Client: The target is the bacterial sulfurtransferase TusA: MSYSVKKVLDLRGVECPMNIIIAKKELEKLSRGDVVKIIVDFPAAKEDVPRSLQRDGHKILSITDLRDFTEIFVQV

The starting antibody Fv is: VH: EVQLVESGGGLVKPGGSLRLSCAASGFTFSSYFFSWVRQTPEKRLEWVATILLTNSLKYFPDSVQGRFTISRDNAKNSLYLQMNSLRAEDTAVYYCARLVFYSSRLGIDSWGQGTTVTVSS VL: DIVMTQTPLSLSVTPGQPASISCKSSQSHLYGDGKNAVNWYLQKPGQSPQLLIYLTSKRASGVPDRFSGSGSGTDFTLKISRVEAEDVGVYYCLQANVLQLTFGGGTKVEIK

Predicted starting complex, target first:
């Protein structure tokens, strides 16, 4: 799956819940329809970040677990 | 041994530009967040910029937003602060600061020696 | 934005006597798990700041146990049980997250 990504949010090293807070704040700066790649490595973030963003009305396009981190693609 | 060494300070006229550098050694540079913090002549400490593990995410106070940018080169273990449109109130000692999380709270655990920037007519 | 108000601005202390420094946050807004925390730094004359206390009450490596921190919510305190000559300098509190770092205005501690 290939997306035209507007912005990459590399949140590796950021613990919960600051990773959620930052993700929400960065998405507020963007326009509806923009696709964002979010990278997390805190264990709970792969579930908590997409859940929280979905609750705010964003679309979770994909979640991919890699060896040392998780990539989350989100449409604003 | 953690070392952070700032350089690039100097005397500059208002409206001018300077680029500060911070050379890091003794730790895995790419695993840490960094900030620039400045100390005014009145001895107040002021946050200037923060960068996460890559050049992806950067944060600034309103006082420097749009004039300063922060960057890092993880291959060279180096942190940078580009300062443009300098003003007299930017006169300060600029510190490179290594950030760490303590149980989900952020703090500074290491500071460089500082480099002095003087903005004067 | 958060303002950290630090008092007193200066202290002149007889050696061996206690000292107490207050840091108050303008907001009780919670970052993360609902708990505010501060770090404390000492800048000795001619030096860079150095970490004394993190997470409000935990001493950094090598910091003597005469230094203690406490507080919660918006009110935080650094205490030095017996001030020594090497404790001279300016003390700063810090409240920080990834989006913002806010320092107190500093407290100069001197020996009289």
């Amino acid at each position: 799956m290939s997306y035209s990504v507007k912005k990459v949010l590399d949140l590796r090293g950021v613990e919960c819940p600051m990773n959620i807070i930052i993700a929400k704040k960065e998405l507020e700066k963007l326009s509806r329809g923009d696709v964002v790649k979010i990278i997390v490595d805190f264990p709970a973030a792969k579930e908590d970040v997409p859940r929280s963003l979905q609750r705010d009305g964003h679309k979770i396009l994909s979640i991919t677990d890699l060896r040392d981190f998780t990539e989350i693609f989100v449409q604003v | 041994e953690v070392q952070l060494v700032e350089s690039g300070g100097g005397l500059v006229k208002p409206g001018g530009s300077l680029r500060l550098s911070c050379a890091a050694s003794g730790f895995t540079f790419s695993s840490y967040f960094f900030s620039w913090v400045r100390q005014t002549p009145e001895k107040r400490l002021e946050w200037v910029a923060t960068i996460l593990l890559t050049n992806s995410l950067k944060y600034f106070p309103d006082s420097v937003q749009g004039r300063f940018t922060i960057s890092r080169d993880n291959a060279k273990n180096s942190l940078y602060l580009q300062m443009n449109s300098l003003r007299a109130e930017d006169t300060a000692v600029y510190y490179c600061a290594r950030l760490v999380f303590y149980s989900s709270r952020l703090g500074i655990d290491s500071w460089g020696q500082g480099t002095t920037v003087t903005v004067s007519s | 934005d958060i303002v950290m108000t630090q008092t007193p601005l200066s202290l002149s202390v007889t050696p061996g006597q206690p000292a107490s420094i207050s840091c108050k946050s303008s907001q009780s807004h919670l970052y993360g798990d609902g708990k505010n925390a501060v770090n404390w730094y000492l800048q000795k004359p001619g030096q860079s700041p150095q970490l004394l206390i993190y997470l409000t009450s935990k001493r950094a490596s090598g910091v003597p146990d005469r230094f203690s921190g406490s507080g919660s919510g918006t009110d935080f305190t650094l205490k030095i049980s017996r001030v020594e000559a090497e404790d001279v300098g300016v003390y700063y509190c810090l409240q920080a997250n990834v989006l913002q770092l806010t320092f107190g205005g500093g407290t100069k501690v001197e020996i009289k």

Consultant: All structures and outcomes here come from predictions, not from measurements.

Client: Numbering sequentially along each chain, what do heavy-chain Y59R and light-chain G32W do?

Consultant: The mutant is predicted to bind far worse, so the start remains the working design. Heavy-chain Tyr59 hydrogen-bonds to target Glu26, while light-chain Gly32 grazes target Ile21. Arginine could in principle pair with glutamate, but no reliable pose emerges, and neither change can be singled out.

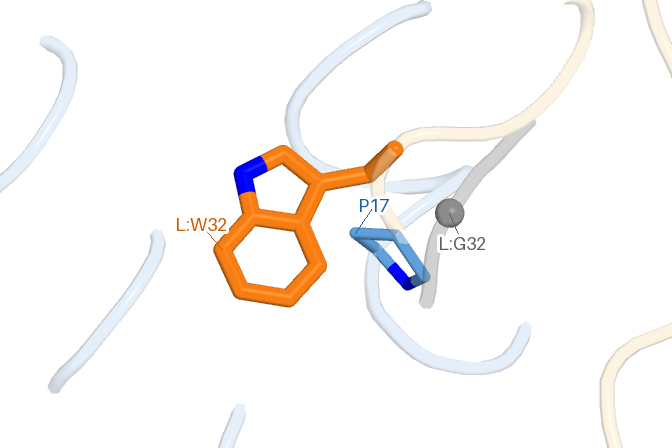
Light-chain G32W overlaid on the earlier pose near target Pro17, with the old residue gray, the new orange and the target blue. Throughout, dashed lines are the polar contacts of just the one model drawn; the description keeps to bonds found in a majority of the models.

Client: What about heavy-chain L52P and L57F?

Consultant: They underperform badly in silico and are dropped. Heavy-chain Leu57 rests against target Leu9, Leu11 and Glu26, with its neighbor Leu52 at the fringe. The mutant cannot be placed confidently; proline may distort CDR-H2, or phenylalanine may crowd the site.

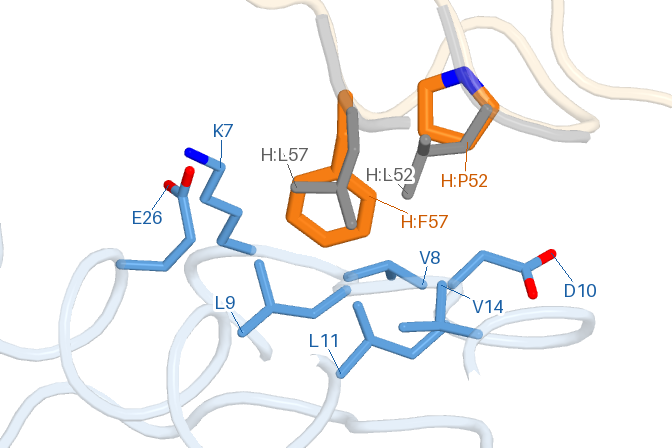
Heavy-chain L52P and L57F overlaid on the earlier pose near target Leu9, Asp10, Leu11 and Glu26.

Client: And heavy-chain F33R with light-chain N97W?

Consultant: A large predicted loss, so neither stays. Heavy-chain Phe33 covers target Gly13 and Val14, and light-chain Asn97 meets target Met18. Burying a charge or adding bulk could hurt, but there is no dependable pose to check.

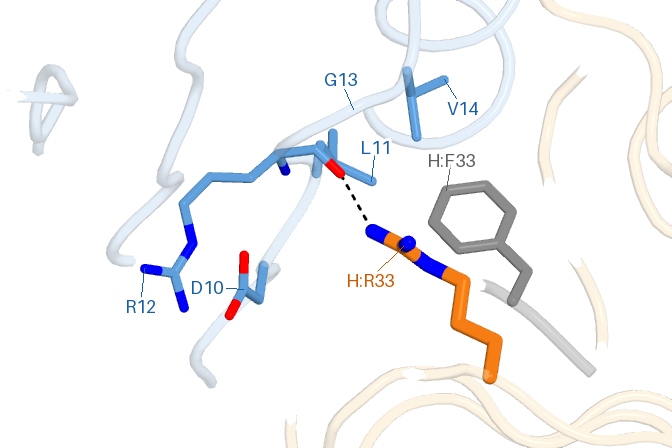
Heavy-chain F33R beside target Arg12, Gly13 and Val14.

Client: How does light-chain D33Y fare?

Consultant: It is predicted to bind about equally and is not adopted. In CDR-L1, aspartate only brushes target Pro17, whereas tyrosine lies against Pro17 and Ile21. Heavy-chain Phe101 loses contact with target Glu15, perhaps offsetting that.

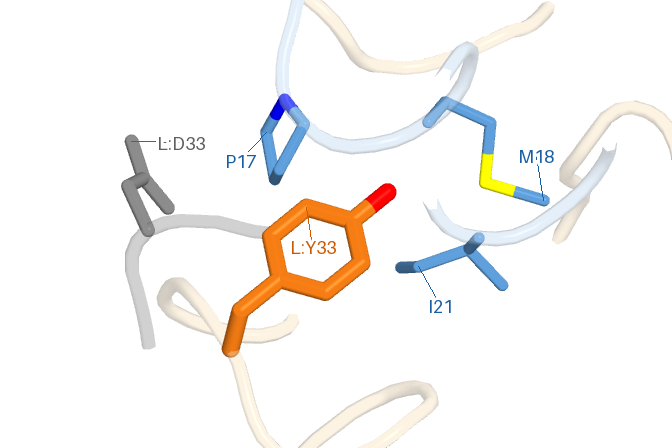
Light-chain D33Y near target Pro17, Met18 and Ile21, with the old binder overlaid on the new pose.

Client: What happens with heavy-chain T54S and S56T?

Consultant: The mutant outperforms in silico and becomes the working design. In CDR-H2, Ser54 hydrogen-bonds to target Asp10, which threonine hardly reaches. Heavy-chain Thr56 keeps the bond to that aspartate's backbone and trades one to target Val8 for packing. Small hydroxyl groups appear to suit this strand, though the credit cannot be divided.

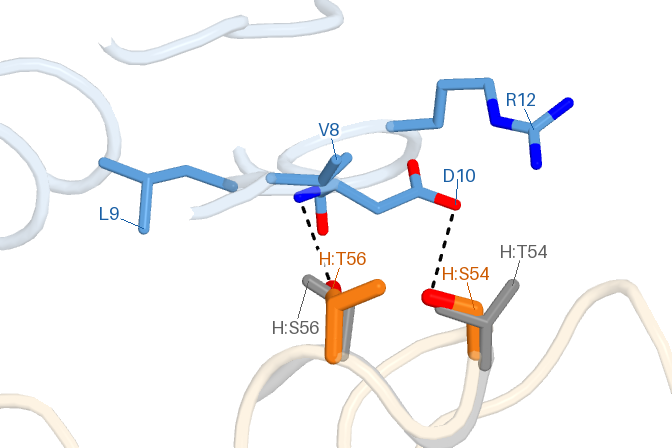
Heavy-chain T54S and S56T beside target Val8, Asp10 and Arg12.

Client: And heavy-chain L53D?

Consultant: It is predicted to bind much worse and is discarded. Leucine lies against target Arg12, and aspartate yields no trustworthy pose despite its complementary charge. Packing along the arginine probably matters more here than charge pairing.

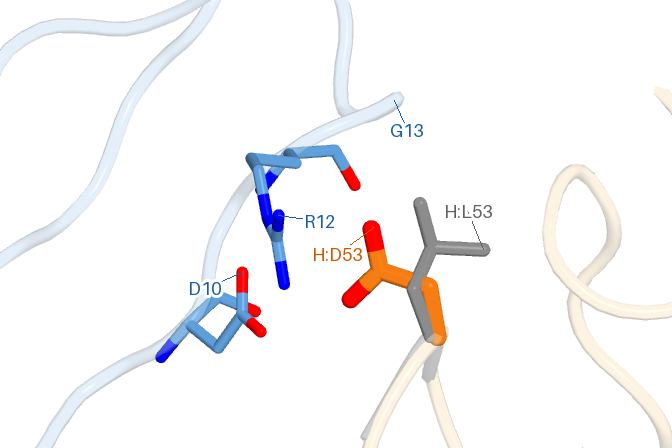
Heavy-chain L53D overlaid on the earlier pose near target Asp10, Arg12 and Gly13.

Client: What do heavy-chain L52E and S54T give?

Consultant: A predicted loss, so the working design stands. The pose shifts: heavy-chain Glu52 forms a salt bridge with target Lys37 but approaches the like-charged Glu71, whereas leucine skims target Asp10, Leu11 and Val14. Heavy-chain Thr54 also lacks serine's bond to target Asp10.

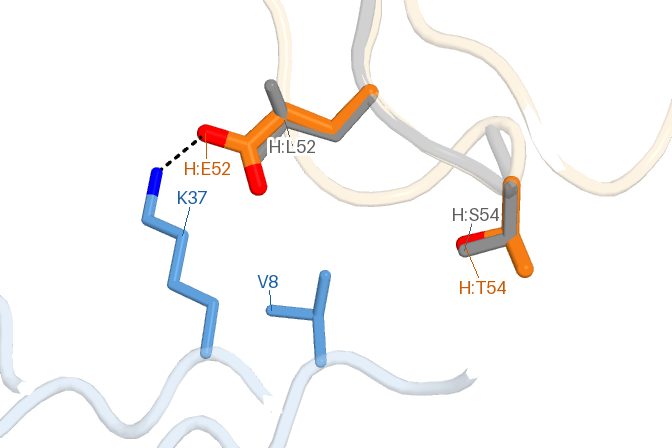
Heavy-chain L52E and S54T with target Val8 and Lys37, the old binder overlaid on the new pose.

Client: How about heavy-chain F33D and S103G?

Consultant: The pair underperforms heavily in silico and is rejected. No convincing pose remains. Heavy-chain Ser103 scarcely meets target Glu15, so losing the ring over target Gly13 and Val14 seems the likelier cause, though glycine could loosen CDR-H3.

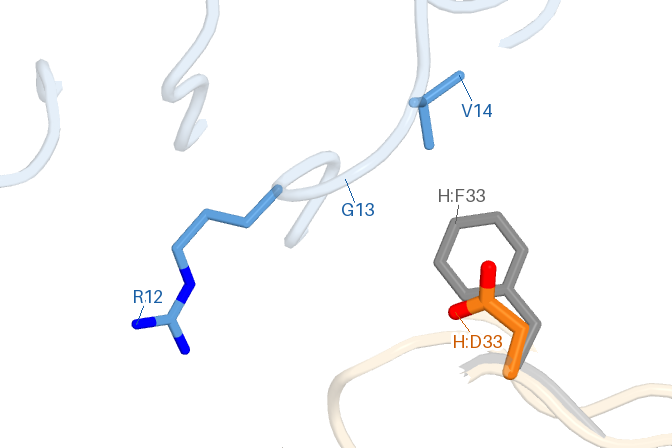
Heavy-chain F33D overlaid on the earlier pose near target Arg12, Gly13 and Val14.

Client: And heavy-chain Y59L with F101W?

Consultant: Predicted binding is far worse, and neither is kept. Leucine cannot make tyrosine's hydrogen bond to target Glu26, and tryptophan may not fit where phenylalanine meets target Val14, Glu15 and Met18. With the pose uncertain, both explanations are tentative.

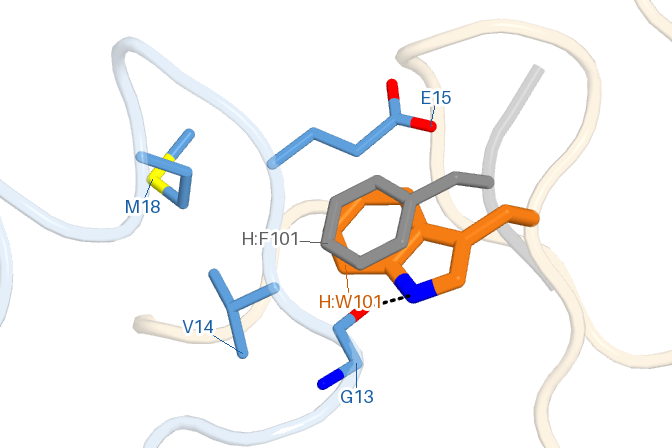
Heavy-chain F101W beside target Val14, Glu15 and Met18.

Client: What about heavy-chain F101Y with light-chain D33Y?

Consultant: A predicted gain, and both enter the working design. Light-chain Tyr33 adds packing against target Pro17 and Ile21, while heavy-chain Tyr101 keeps target Glu15 but gives up Val14 and Met18. Light-chain Asn97 and Leu99 pick up target Met18 and Lys25 respectively, as some other contacts lapse. D33Y alone is neutral in the starting background, so the gain may reflect F101Y or the combination of changes.

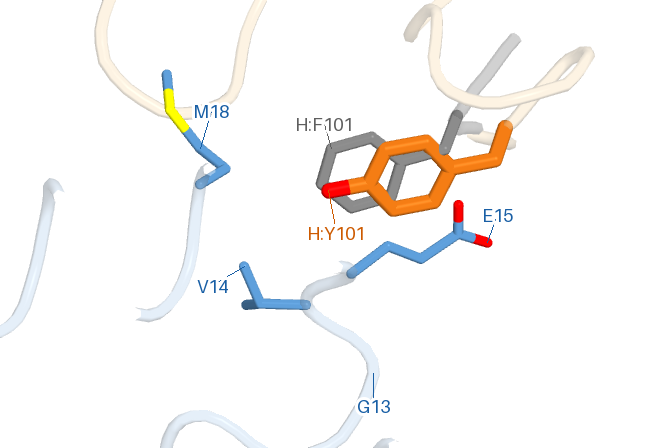
Heavy-chain F101Y beside target Val14, Glu15 and Met18.

Client: What does heavy-chain L99P do?

Consultant: It outperforms in silico and is carried forward. Neither residue steadily touches the target, but heavy-chain Tyr101 gains a hydrogen bond to the backbone of target Glu15. Proline may hold CDR-H3 in a more suitable shape.

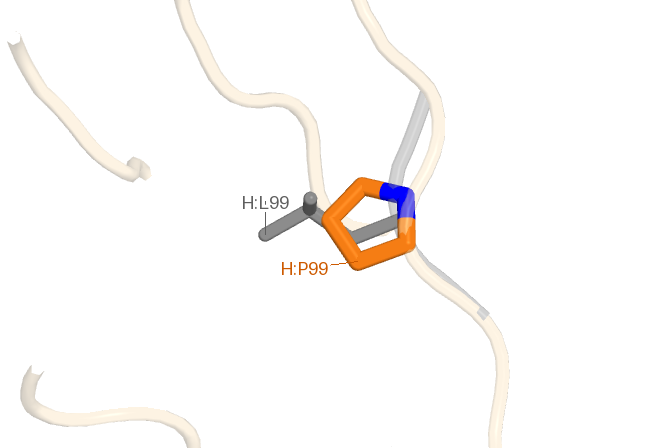
Heavy-chain L99P, with no target residue close enough to draw.

Client: And heavy-chain Y102F?

Consultant: It ties in silico, so tyrosine stays. Neither ring has a lasting target contact, which may be why the hydroxyl matters little. Heavy-chain Tyr101 loses packing with target Val14 at no evident cost.

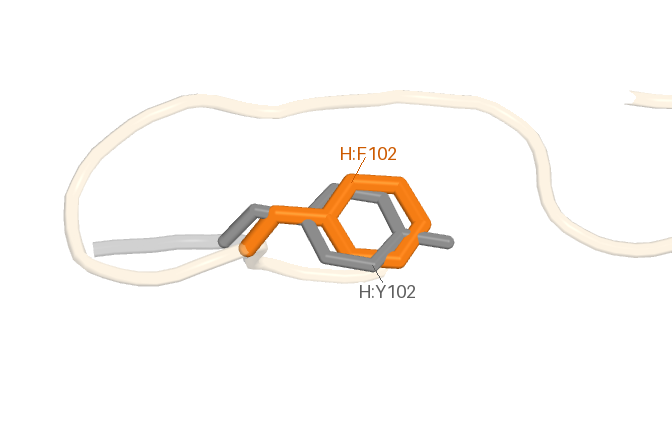
Heavy-chain Y102F, with no target residue within drawing range.

Client: How do heavy-chain Y59F and light-chain N97D fare?

Consultant: This mutant is predicted to bind better and becomes the working design. Heavy-chain Phe59 exchanges the hydrogen bond to target Glu26 for packing on Ile22, which heavy-chain Leu57 now reaches too. Light-chain Asp97 retains contact with target Met18, joined by light-chain Tyr33 and Val98, while heavy-chain Ser104 loses its bond to target Glu15. Broader nonpolar coverage of the helix may explain the pair's advantage.

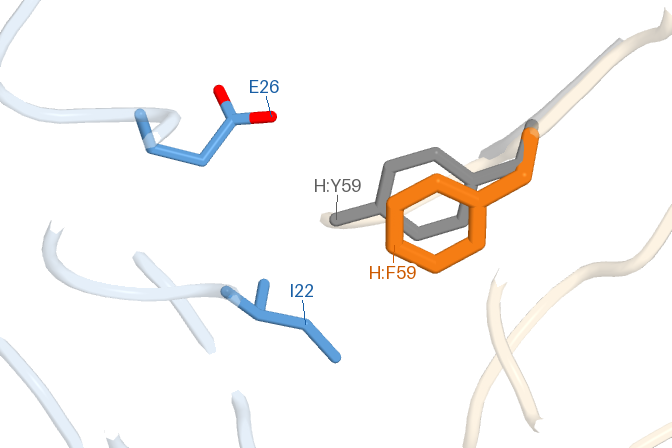
Heavy-chain Y59F beside target Ile22 and Glu26.

Client: What about light-chain Y33D and D97Y?

Consultant: A large predicted loss, and both are dropped. Light-chain Asp33 gives up the ring's contacts with target Pro17, Met18 and Ile21, and light-chain Tyr97 leaves target Met18, only skimming Ile21. Light-chain Leu99 also loses target Met18 and Lys25, suggesting a looser hold on the helix.

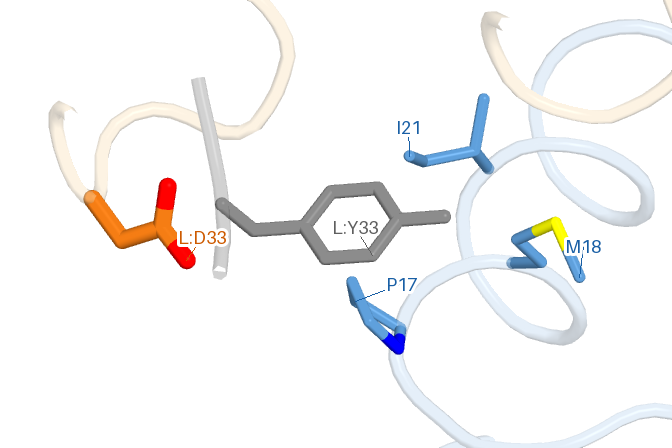
Light-chain Y33D beside target Pro17, Met18 and Ile21.

Client: And heavy-chain F33I with light-chain V38P?

Consultant: They underperform by a wide margin in silico and are set aside. Isoleucine hardly reaches target Gly13 and Val14, where phenylalanine packs, although heavy-chain Leu52 and Leu53 gain contacts there. Light-chain position 38 has no steady target contact either way, but proline could disturb the fold.

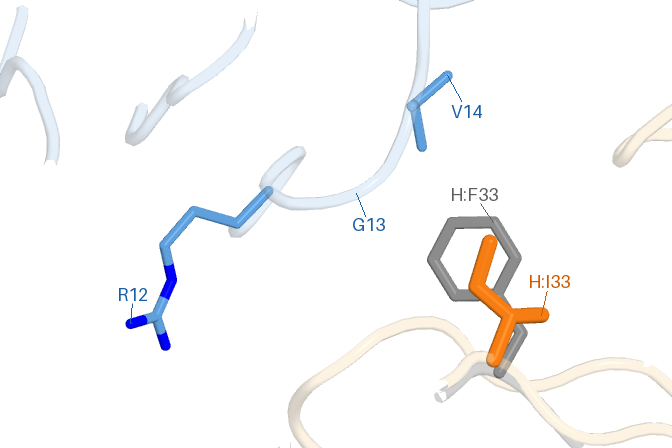
Heavy-chain F33I beside target Arg12, Gly13 and Val14.

Client: What do heavy-chain L53Q and Y101A do?

Consultant: The mutant is predicted to bind worse, leaving the working design unchanged. Glutamine keeps leucine's packing on target Arg12 and adds a bond to its backbone, but alanine loses tyrosine's contacts with target Val14 and Glu15. The missing ring probably outweighs the new hydrogen bonds here and elsewhere, though neither change is isolated.

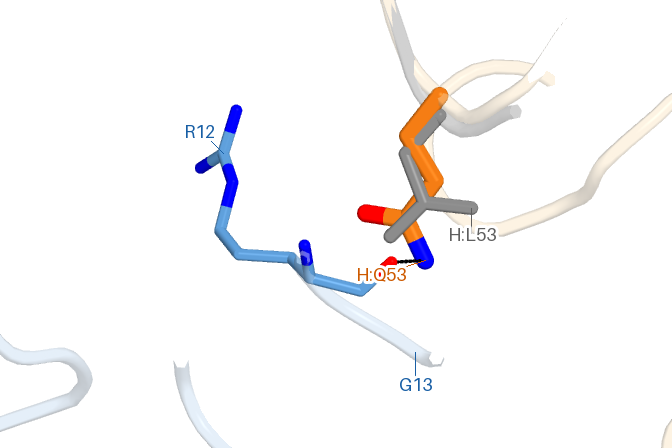
Heavy-chain L53Q beside target Arg12 and Gly13.

Client: Which design comes out best overall?

Consultant: The one carrying heavy-chain T54S, S56T, Y59F, L99P and F101Y with light-chain D33Y and N97D. It is predicted to bind far better than the start, with a confidently modelled interface.

Its sequence is: VH: EVQLVESGGGLVKPGGSLRLSCAASGFTFSSYFFSWVRQTPEKRLEWVATILLSNTLKFFPDSVQGRFTISRDNAKNSLYLQMNSLRAEDTAVYYCARPVYYSSRLGIDSWGQGTTVTVSS VL: DIVMTQTPLSLSVTPGQPASISCKSSQSHLYGYGKNAVNWYLQKPGQSPQLLIYLTSKRASGVPDRFSGSGSGTDFTLKISRVEAEDVGVYYCLQADVLQLTFGGGTKVEIK

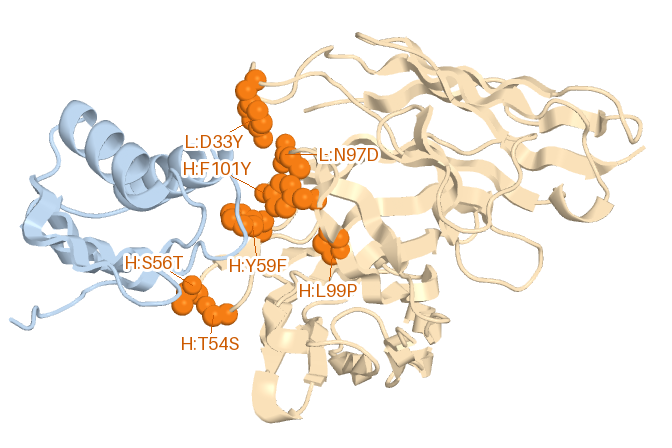
The final complex, with the target pale blue, the binder pale orange and side chains that differ from the start as orange spheres.

Client: So what does this target want from a binder?

Consultant: Along the target strand at Val8 to Asp10, the predictions favor small hydroxyl residues, heavy-chain Ser54 and Thr56. Over the target loop from Arg12 to Glu15, they favor heavy-chain Leu53 and the aromatic Phe33 and Tyr101, with Pro99 helping indirectly. On the target helix, especially Met18, Ile21 and Ile22, they favor nonpolar and aromatic coverage from heavy-chain Leu57 and Phe59 and light-chain Tyr31, Tyr33, Val98 and Leu99, beside a compact Asp97.

They disfavor aspartate at heavy-chain 53. Judging only from paired changes, they also discourage replacing heavy-chain Phe33 or Leu52, arginine or leucine at heavy-chain 59, alanine or tryptophan at heavy-chain 101, and bulky rings at light-chain 97.